# Reading a Nanobody Interface, One Replacement at a Time

The target is a DUF3592 domain-containing protein from Burkholderiales, and the binder is a nanobody, a single antibody domain. Its three variable loops, CDR1, CDR2 and CDR3, usually do most of the gripping. Residues are numbered sequentially along each chain.

Target sequence: MCLTVGASLVPLFVKPATTPCAYFSTPVRFIRIDSVPVESRRKTYRFPVVEYSYTVSGKQYTSKRMFCRDSNTVSVDWSKVERFFDDARGGTVVVAWVRPSSPESACISPDIEFSYSVMSNTSTQCRAN

Starting nanobody sequence: EVQLLESGGGLVQPGGSLRLSCAASGRTFLFYNIGWFRQAPGKGREFVATIQVIGGSTYYGDSVKGRFTISRDNSKNTAYLQMNSLRAEDTAVYYCAAEQISLDIYTRESDYDYWGQGTQVTVSS

Backbone model:
Amino acid sequence: MCLTVGASLVPLFVKPATTPCAYFSTPVRFIRIDSVPVESRRKTYRFPVVEYSYTVSGKQYTSKRMFCRDSNTVSVDWSKVERFFDDARGGTVVVAWVRPSSPESACISPDIEFSYSVMSNTSTQCRAN
Amino acid sequence: EVQLLESGGGLVQPGGSLRLSCAASGRTFLFYNIGWFRQAPGKGREFVATIQVIGGSTYYGDSVKGRFTISRDNSKNTAYLQMNSLRAEDTAVYYCAAEQISLDIYTRESDYDYWGQGTQVTVSS
């Protein structure tokens, strides 16, 4: 929505209400990255598997969790996974999501479909959920 | 969120058999390693068995090796623990556990974040 105030052409925006942080982002250092075959009936699925370390308040943690949520789908978009492998192995800094109350628990993909975020700067990001 | 429900517990005589089931909600059961743990009164949780997604590899605690068999049926989102040659010391609450796959073998309680409520197994005359 764009509003005109007096002679000014600068739009005024209503700032959205802040949402409490359920998770914050932290850069990770990958220890292992791979894909594994998973057989079901007559199909083979490939699943990304990880192990990574990260730091919260000066303390180091490790995690092996890829997905933040359980999912009702078994398919993973392999083109997104290949992009993730390229970024992670090519030195792009990938972030994990950490619940403030449980810093030992982290995960990479917040969506029920595969996704991931990279650190474009040093800023910590926040997710409502 | 993965939800696990154990069933098949009960009272059985020494030397008998029981099959426990662990039914999982959700469609991502395929990507979860499954474990069984047990807890006798006043004891900590003891590792019983695990089945890994990759290769269907199975691992057993020393006290049950050769007597118990873990399996899974991905079409039914269910894992099973076949318990044969039961002994009084097998009396415990049996818990099913699950965790997203990784490159590691999950034999420790700390490897699993998702737990069922447990099913009682009692072995007595």

How does the starting design sit? In the model, CDR3 does much of the work. Binder Leu103 lies against target Arg32, Asp34 and Val49, which belong to strands. Binder Asp104 forms salt bridges with target Arg32 and Lys64, though target Glu51, also acidic, is close by. The side chain of binder Gln100 hydrogen-bonds to the backbone of target Met66 and Phe67. Binder Ile101 rests on target Phe47.

CDR1 adds Leu30 and Phe31, which cover a largely hydrophobic patch around target Val38, Tyr45, Phe47 and Val74. From CDR2, Val53 meets target Val38 and Ile54 meets target Val36.

All of this is computed, not measured: a model predicts each structure, and each effect comes from comparing how it scores the interfaces. Each round tests a replacement on the current lead, which at first is the starting design.

## L103T

What happens when Leu103, in the middle of CDR3, becomes Thr?

Prediction: L103T ranks far lower, so the starting design remains the current lead. Leu103 touches target Arg32, Asp34 and Val49, whereas the model cannot place Thr103 with confidence. A likely reason is that Thr is smaller and more polar, and so fills this spot less well.

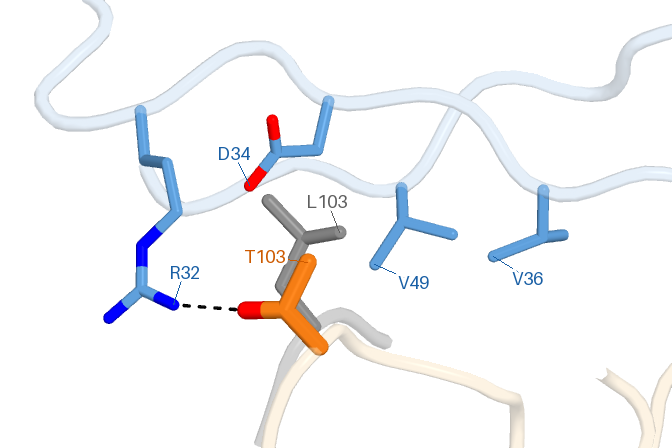
L103T in close-up, with the old side chain in gray, the new one in orange and target residues Arg32, Asp34, Val36 and Val49 in blue. In every panel, a dashed line is a polar contact in that particular model; the text follows the consensus of the predictions, so the two can differ.

## L30S

Can CDR1 residue 30 trade Leu for the small, polar Ser?

Prediction: L30S is expected to reduce affinity, and the current lead stands. Leu30 lies against target Val38, Ser40 and Tyr45; Ser30 has no reliably predicted position. Ser probably has too little side chain to make up for the contacts that Leu provides.

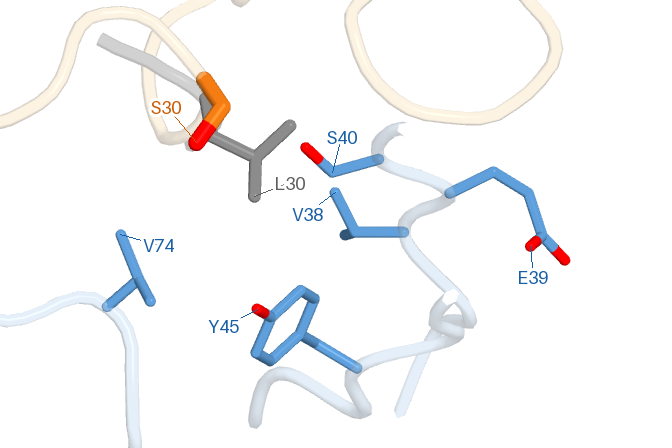
L30S laid onto the earlier design's pose, with target residues Val38, Glu39, Ser40, Tyr45 and Val74.

## D113W

Asp113 sits late in CDR3. What does a large aromatic side chain do there?

Prediction: D113W ranks higher and becomes the current lead. The contacts offer little explanation. Asp113 only grazes target Arg65, Trp113 only grazes target Arg99, and binder Arg27 even loses its contact with target Asn72. The gain is best taken as a result without a clear cause.

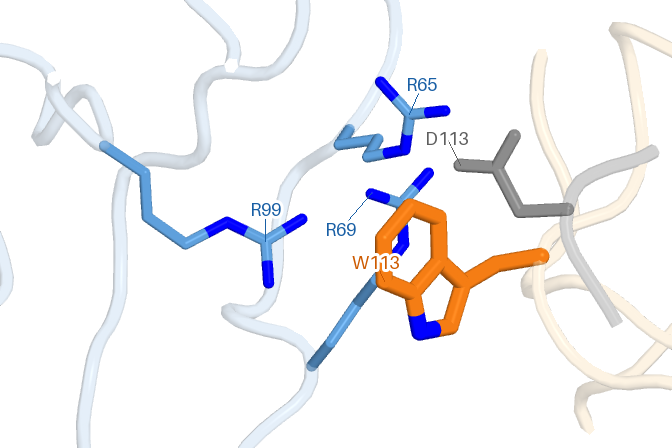
D113W in close-up, with target residues Arg65, Arg69 and Arg99.

## L103V

Return to position 103. Would Val, hydrophobic but shorter than Leu, be enough?

Prediction: far from enhancing affinity, L103V ranks far lower, and the current lead is unchanged. Leu103 again covers target Arg32, Asp34 and Val49, while Val103 is not placed confidently. Since Val is also hydrophobic, the smaller size is a plausible culprit.

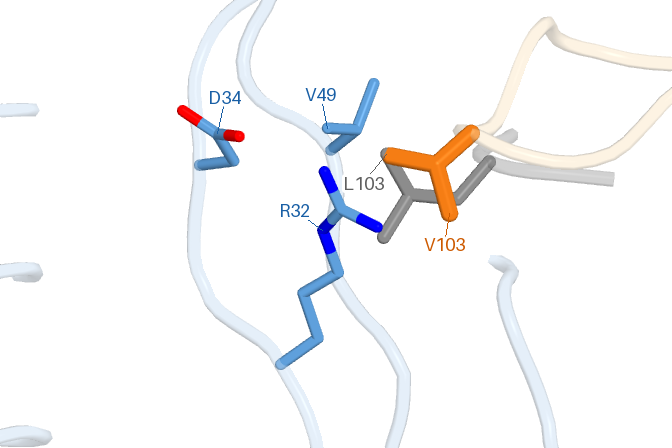
L103V in close-up, with target residues Arg32, Asp34 and Val49.

## F31V

Phe31 is a bulky CDR1 residue. Does the interface need its aromatic ring?

Prediction: F31V leaves predicted affinity about the same, so it is not carried forward. Phe31 touches target Val38, Tyr45, Phe47 and Val74; Val31 keeps only Phe47 and Val74. Neighboring Leu30 also loses its contacts with target Val38, Ser40 and Tyr45. The contacts alone would suggest a cost, and they do not explain why none appears.

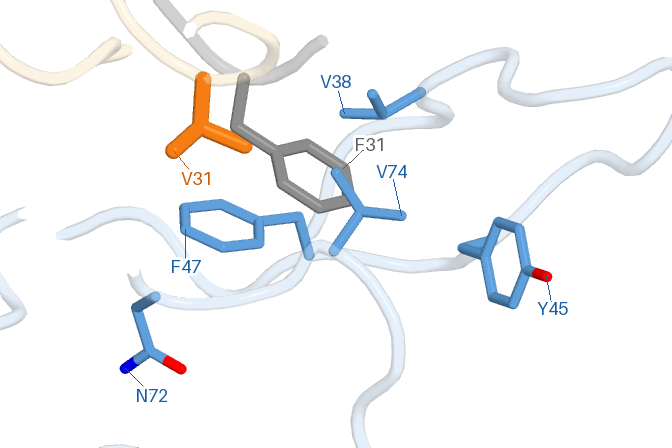
F31V in close-up, with target residues Val38, Tyr45, Phe47, Asn72 and Val74.

## L30D and F31L

Now two CDR1 neighbors change together: Leu30 becomes Asp and Phe31 becomes Leu. What does the pair do?

Prediction: L30D with F31L ranks higher, and the pair joins D113W in the current lead. Asp30 gives up Leu30's contacts with target Val38 and Tyr45, but stays against target Ser40 and hydrogen-bonds to it. Leu31 still covers target Val38, Phe47 and Val74, losing only Tyr45. Elsewhere, binder Arg27 meets target Asn72 and binder Trp113 meets target Glu104. One reading is that a polar residue suits Ser40 while a hydrophobic one suits the patch beside it, but the two effects cannot be separated.

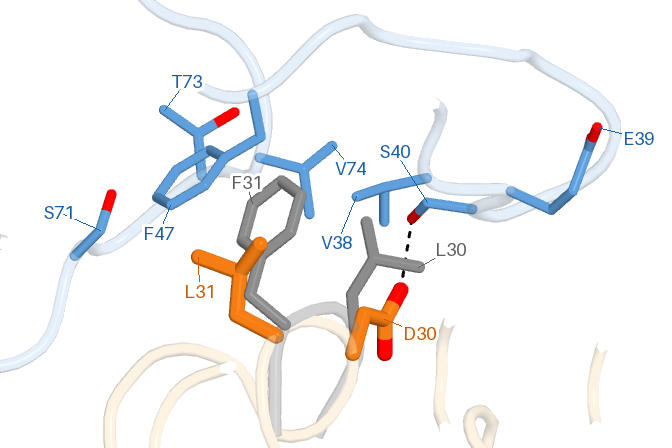
L30D and F31L in close-up, with target residues Val38, Glu39, Ser40, Phe47, Ser71, Thr73 and Val74.

## T28L and D104E

This round pairs a CDR1 replacement, Thr28 to Leu, with a CDR3 replacement that keeps its charge, Asp104 to Glu. How does the combination fare?

Prediction: predicted affinity decreases by a large margin with T28L and D104E, and the current lead holds. Yet the contacts look healthy. Thr28 only skims target Ser71, Thr73 and Val74, while Leu28 makes a backbone hydrogen bond to Ser71 and rests on Asn72, Thr73 and Val74. Glu104 keeps the salt bridges to target Arg32 and Lys64, and still sits near the like-charged Glu51. The contacts do not explain the drop, nor show which replacement causes it.

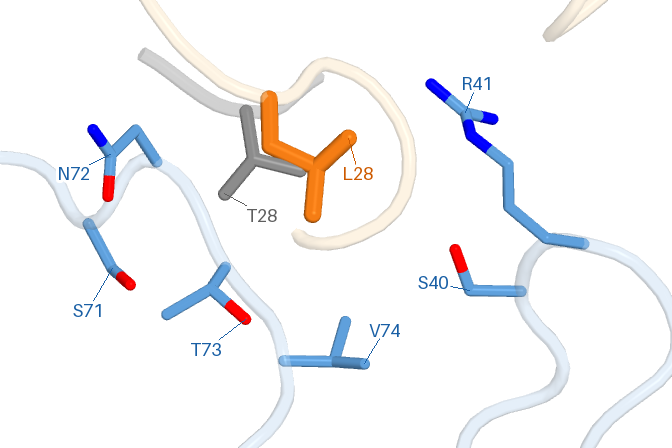
T28L in close-up, with target residues Ser40, Arg41, Ser71, Asn72, Thr73 and Val74.

## D30Y and L31T

Positions 30 and 31 change again, with Asp30 becoming Tyr and Leu31 becoming Thr. Does this reversed pattern, with the larger side chain first, work?

Prediction: D30Y with L31T ranks lower, so the current lead keeps Asp30 and Leu31. Tyr30 lies on target Val38 and Ser40 and hydrogen-bonds to Thr73, in place of Asp30's bond to Ser40. Thr31 retains only Phe47, losing Val38 and Val74. The polar Thr may suit this hydrophobic patch poorly, though the pair leaves the blame unassigned.

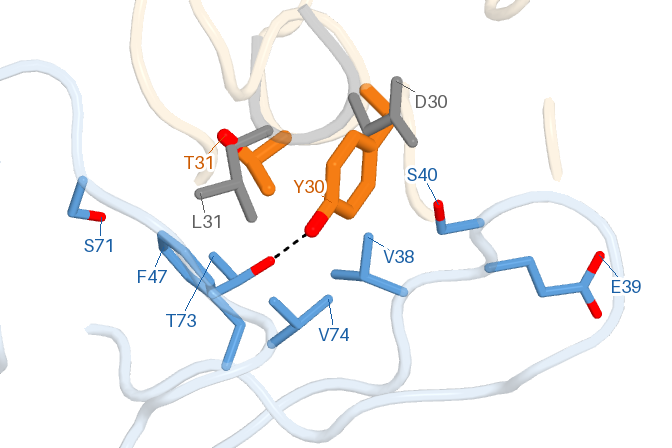
D30Y and L31T in close-up, with target residues Val38, Glu39, Ser40, Phe47, Ser71, Thr73 and Val74.

## W113L and Y114K

Two neighbors at the end of CDR3 are replaced: Trp113 by Leu and Tyr114 by Lys. What follows?

Prediction: W113L with Y114K is expected to enhance affinity, and this version becomes the current lead. Trp113 touches target Ser102, Glu104 and Ser105; Leu113 keeps only Ser105. Tyr114's hydrogen bond to target Arg65 gives way to a salt bridge between Lys114 and target Asp70. That pairing of opposite charges may help, but the round does not isolate it from W113L.

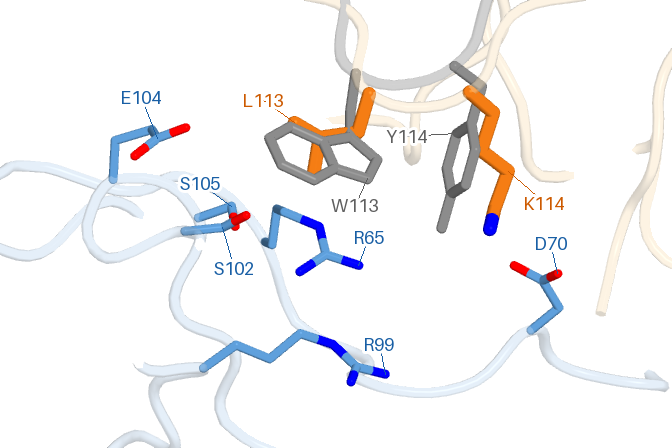
W113L and Y114K in close-up, with target residues Arg65, Asp70, Arg99, Ser102, Glu104 and Ser105.

## Q100W

Gln100 lies in CDR3. Could a large aromatic residue take its place?

Prediction: Q100W ranks far lower, and the current lead is untouched. Gln100's side chain hydrogen-bonds to the backbone of target Met66 and Phe67 and also lies on Phe67. Trp100 has no dependable predicted placement. Trp lacks Gln's amide group, which probably makes it a poor substitute here.

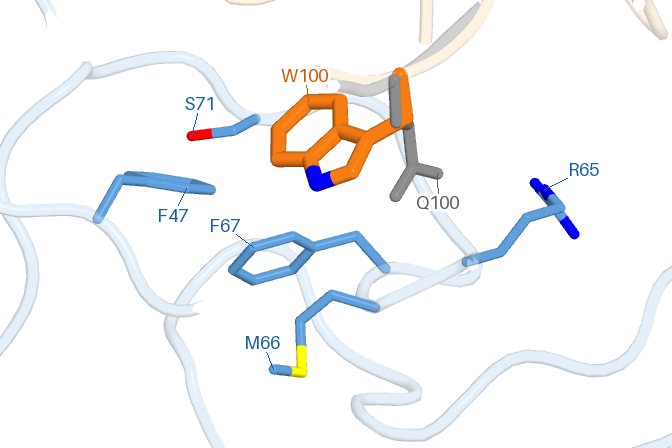
Q100W laid onto the earlier design's pose, with target residues Phe47, Arg65, Met66, Phe67 and Ser71.

## R27N and I101A

Here Arg27 in CDR1 becomes Asn, and Ile101 in CDR3 becomes Ala. Can the interface absorb both?

Prediction: R27N with I101A ranks far lower, leaving the current lead in place. Asn27 settles against target Asn72, which Arg27 only grazes. Ile101 rests on target Phe47 and Val49, while Ala101 makes only slight contact with Val49 and Lys64. The loss of hydrophobic bulk at 101 is a reasonable suspect, not a proven one.

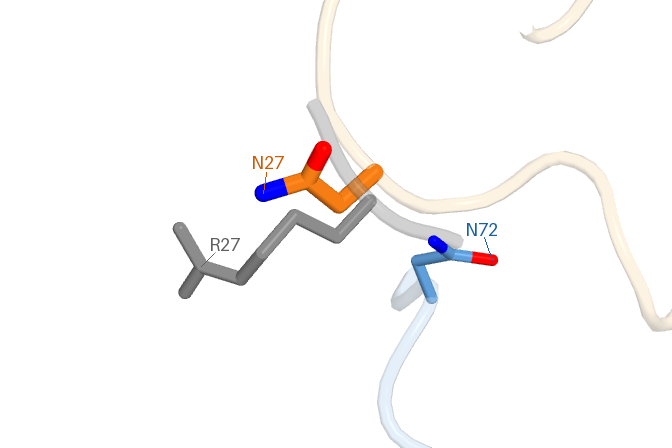
R27N in close-up, with target residue Asn72.

## V53A and D111T

Val53 in CDR2 shrinks to Ala, while Asp111 in CDR3 becomes the uncharged Thr. What is the verdict?

Prediction: V53A with D111T is expected to reduce affinity greatly, and the current lead remains. Val53 covers target Val38, and Asp111 just grazes target Lys64. The model is unsure where either new side chain goes. Ala's smaller size may weaken the cover over Val38, but the share of each replacement is unknown.

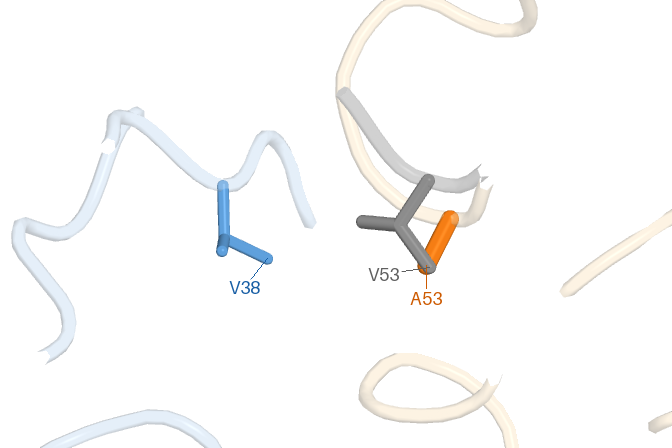
V53A laid onto the earlier design's pose, with target residue Val38.

## L31E and Y32S

What if CDR1 takes a charge at 31 and a small side chain at 32, with Leu31 becoming Glu and Tyr32 becoming Ser?

Prediction: L31E with Y32S ranks far lower, and the current lead survives. Leu31 spans target Val38, Phe47 and Val74; Glu31 holds only Val74. Tyr32's hydrogen bond to target Asp70 disappears, and Ser32 finds no lasting partner. Binder Leu103 also loses target Asp34. A charged residue probably fits the hydrophobic patch badly, although Y32S may contribute too.

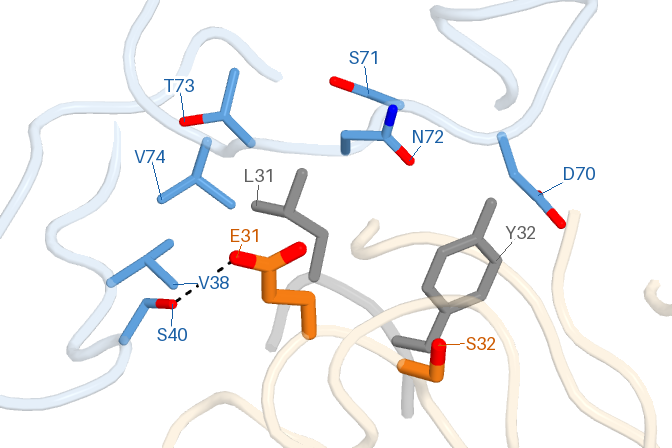
L31E and Y32S in close-up, with target residues Val38, Ser40, Asp70, Ser71, Asn72, Thr73 and Val74.

## L103V on the later lead

The surroundings have changed since Val was first tried at 103. Does the answer change with them?

Prediction: L103V again ranks far lower, and the current lead stays. This time Val103 is placed, but it touches only target Arg32, without Leu103's contacts to Asp34 and Val49. The shorter side chain again seems to reach too little of the site.

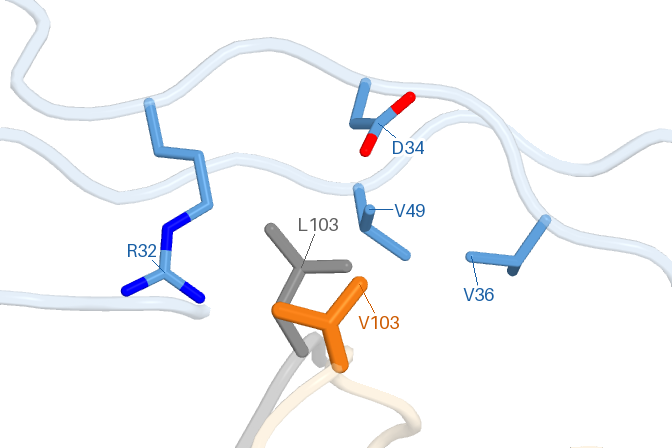
L103V on the later lead, with target residues Arg32, Asp34, Val36 and Val49.

## L31V and Y32F

Finally, Leu31 becomes Val and Tyr32 becomes Phe. Do these milder replacements matter?

Prediction: L31V with Y32F ranks about level, so the current lead is kept. Val31 touches target Phe47, Asn72 and Val74, giving up Val38. Phe32 lacks Tyr's hydroxyl group and its hydrogen bond to target Asp70, but still lies against that residue. Both new side chains remain hydrophobic, which may be why the pair is tolerated.

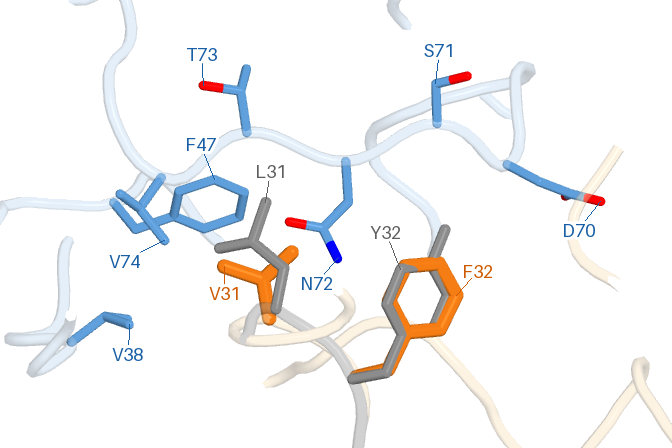
L31V and Y32F in close-up, with target residues Val38, Phe47, Asp70, Ser71, Asn72, Thr73 and Val74.

## The final design

The best design carries L30D, F31L, D113L and Y114K relative to the start, position 113 having passed through Trp on the way. It ranks far higher than the starting design, and its interface is predicted with confidence.

Final nanobody sequence: EVQLLESGGGLVQPGGSLRLSCAASGRTFDLYNIGWFRQAPGKGREFVATIQVIGGSTYYGDSVKGRFTISRDNSKNTAYLQMNSLRAEDTAVYYCAAEQISLDIYTRESDYLKWGQGTQVTVSS

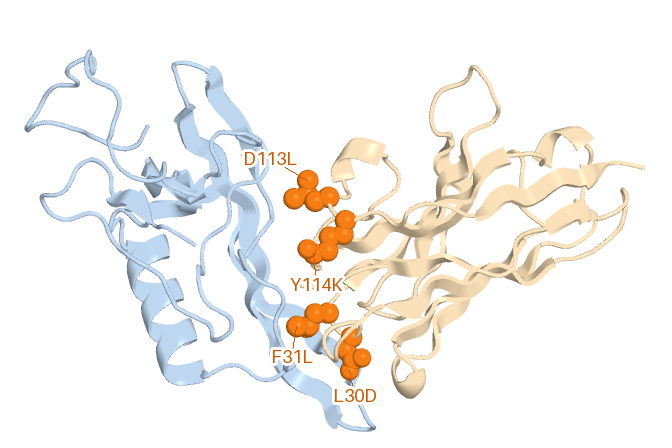
The whole final complex, with the target in pale blue, the binder in pale orange and the side chains that differ from the start as orange spheres.

## What this target wants from a binder

The predictions favor Leu at 103 most clearly: Thr and Val both rank far lower there, and Val does so in two backgrounds. They also favor Gln at 100, where its side chain reaches the backbone of target Met66 and Phe67 and Trp fails.

At 31, they favor a hydrophobic side chain over target Phe47 and Val74. Leu sits in the best design and Val holds level, while Thr and Glu appear only in lower-ranking pairs. At 30, Asp beside Leu31 does well near target Ser40, Ser in place of the original Leu does poorly, and Tyr falls short alongside L31T.

Near the end of CDR3, Leu113 and Lys114 are favored as a pair, with Lys114 facing the acidic target Asp70. Asp104, placed between target Arg32 and Lys64, is best left alone, as are Ile101 and Val53, although each was changed only alongside another residue.

What to avoid, then, is trimming the hydrophobic contacts in CDR3, putting charge on the patch facing residue 31, or judging a replacement by its contacts alone. T28L with D104E keeps or gains contacts at both positions and still ranks far lower.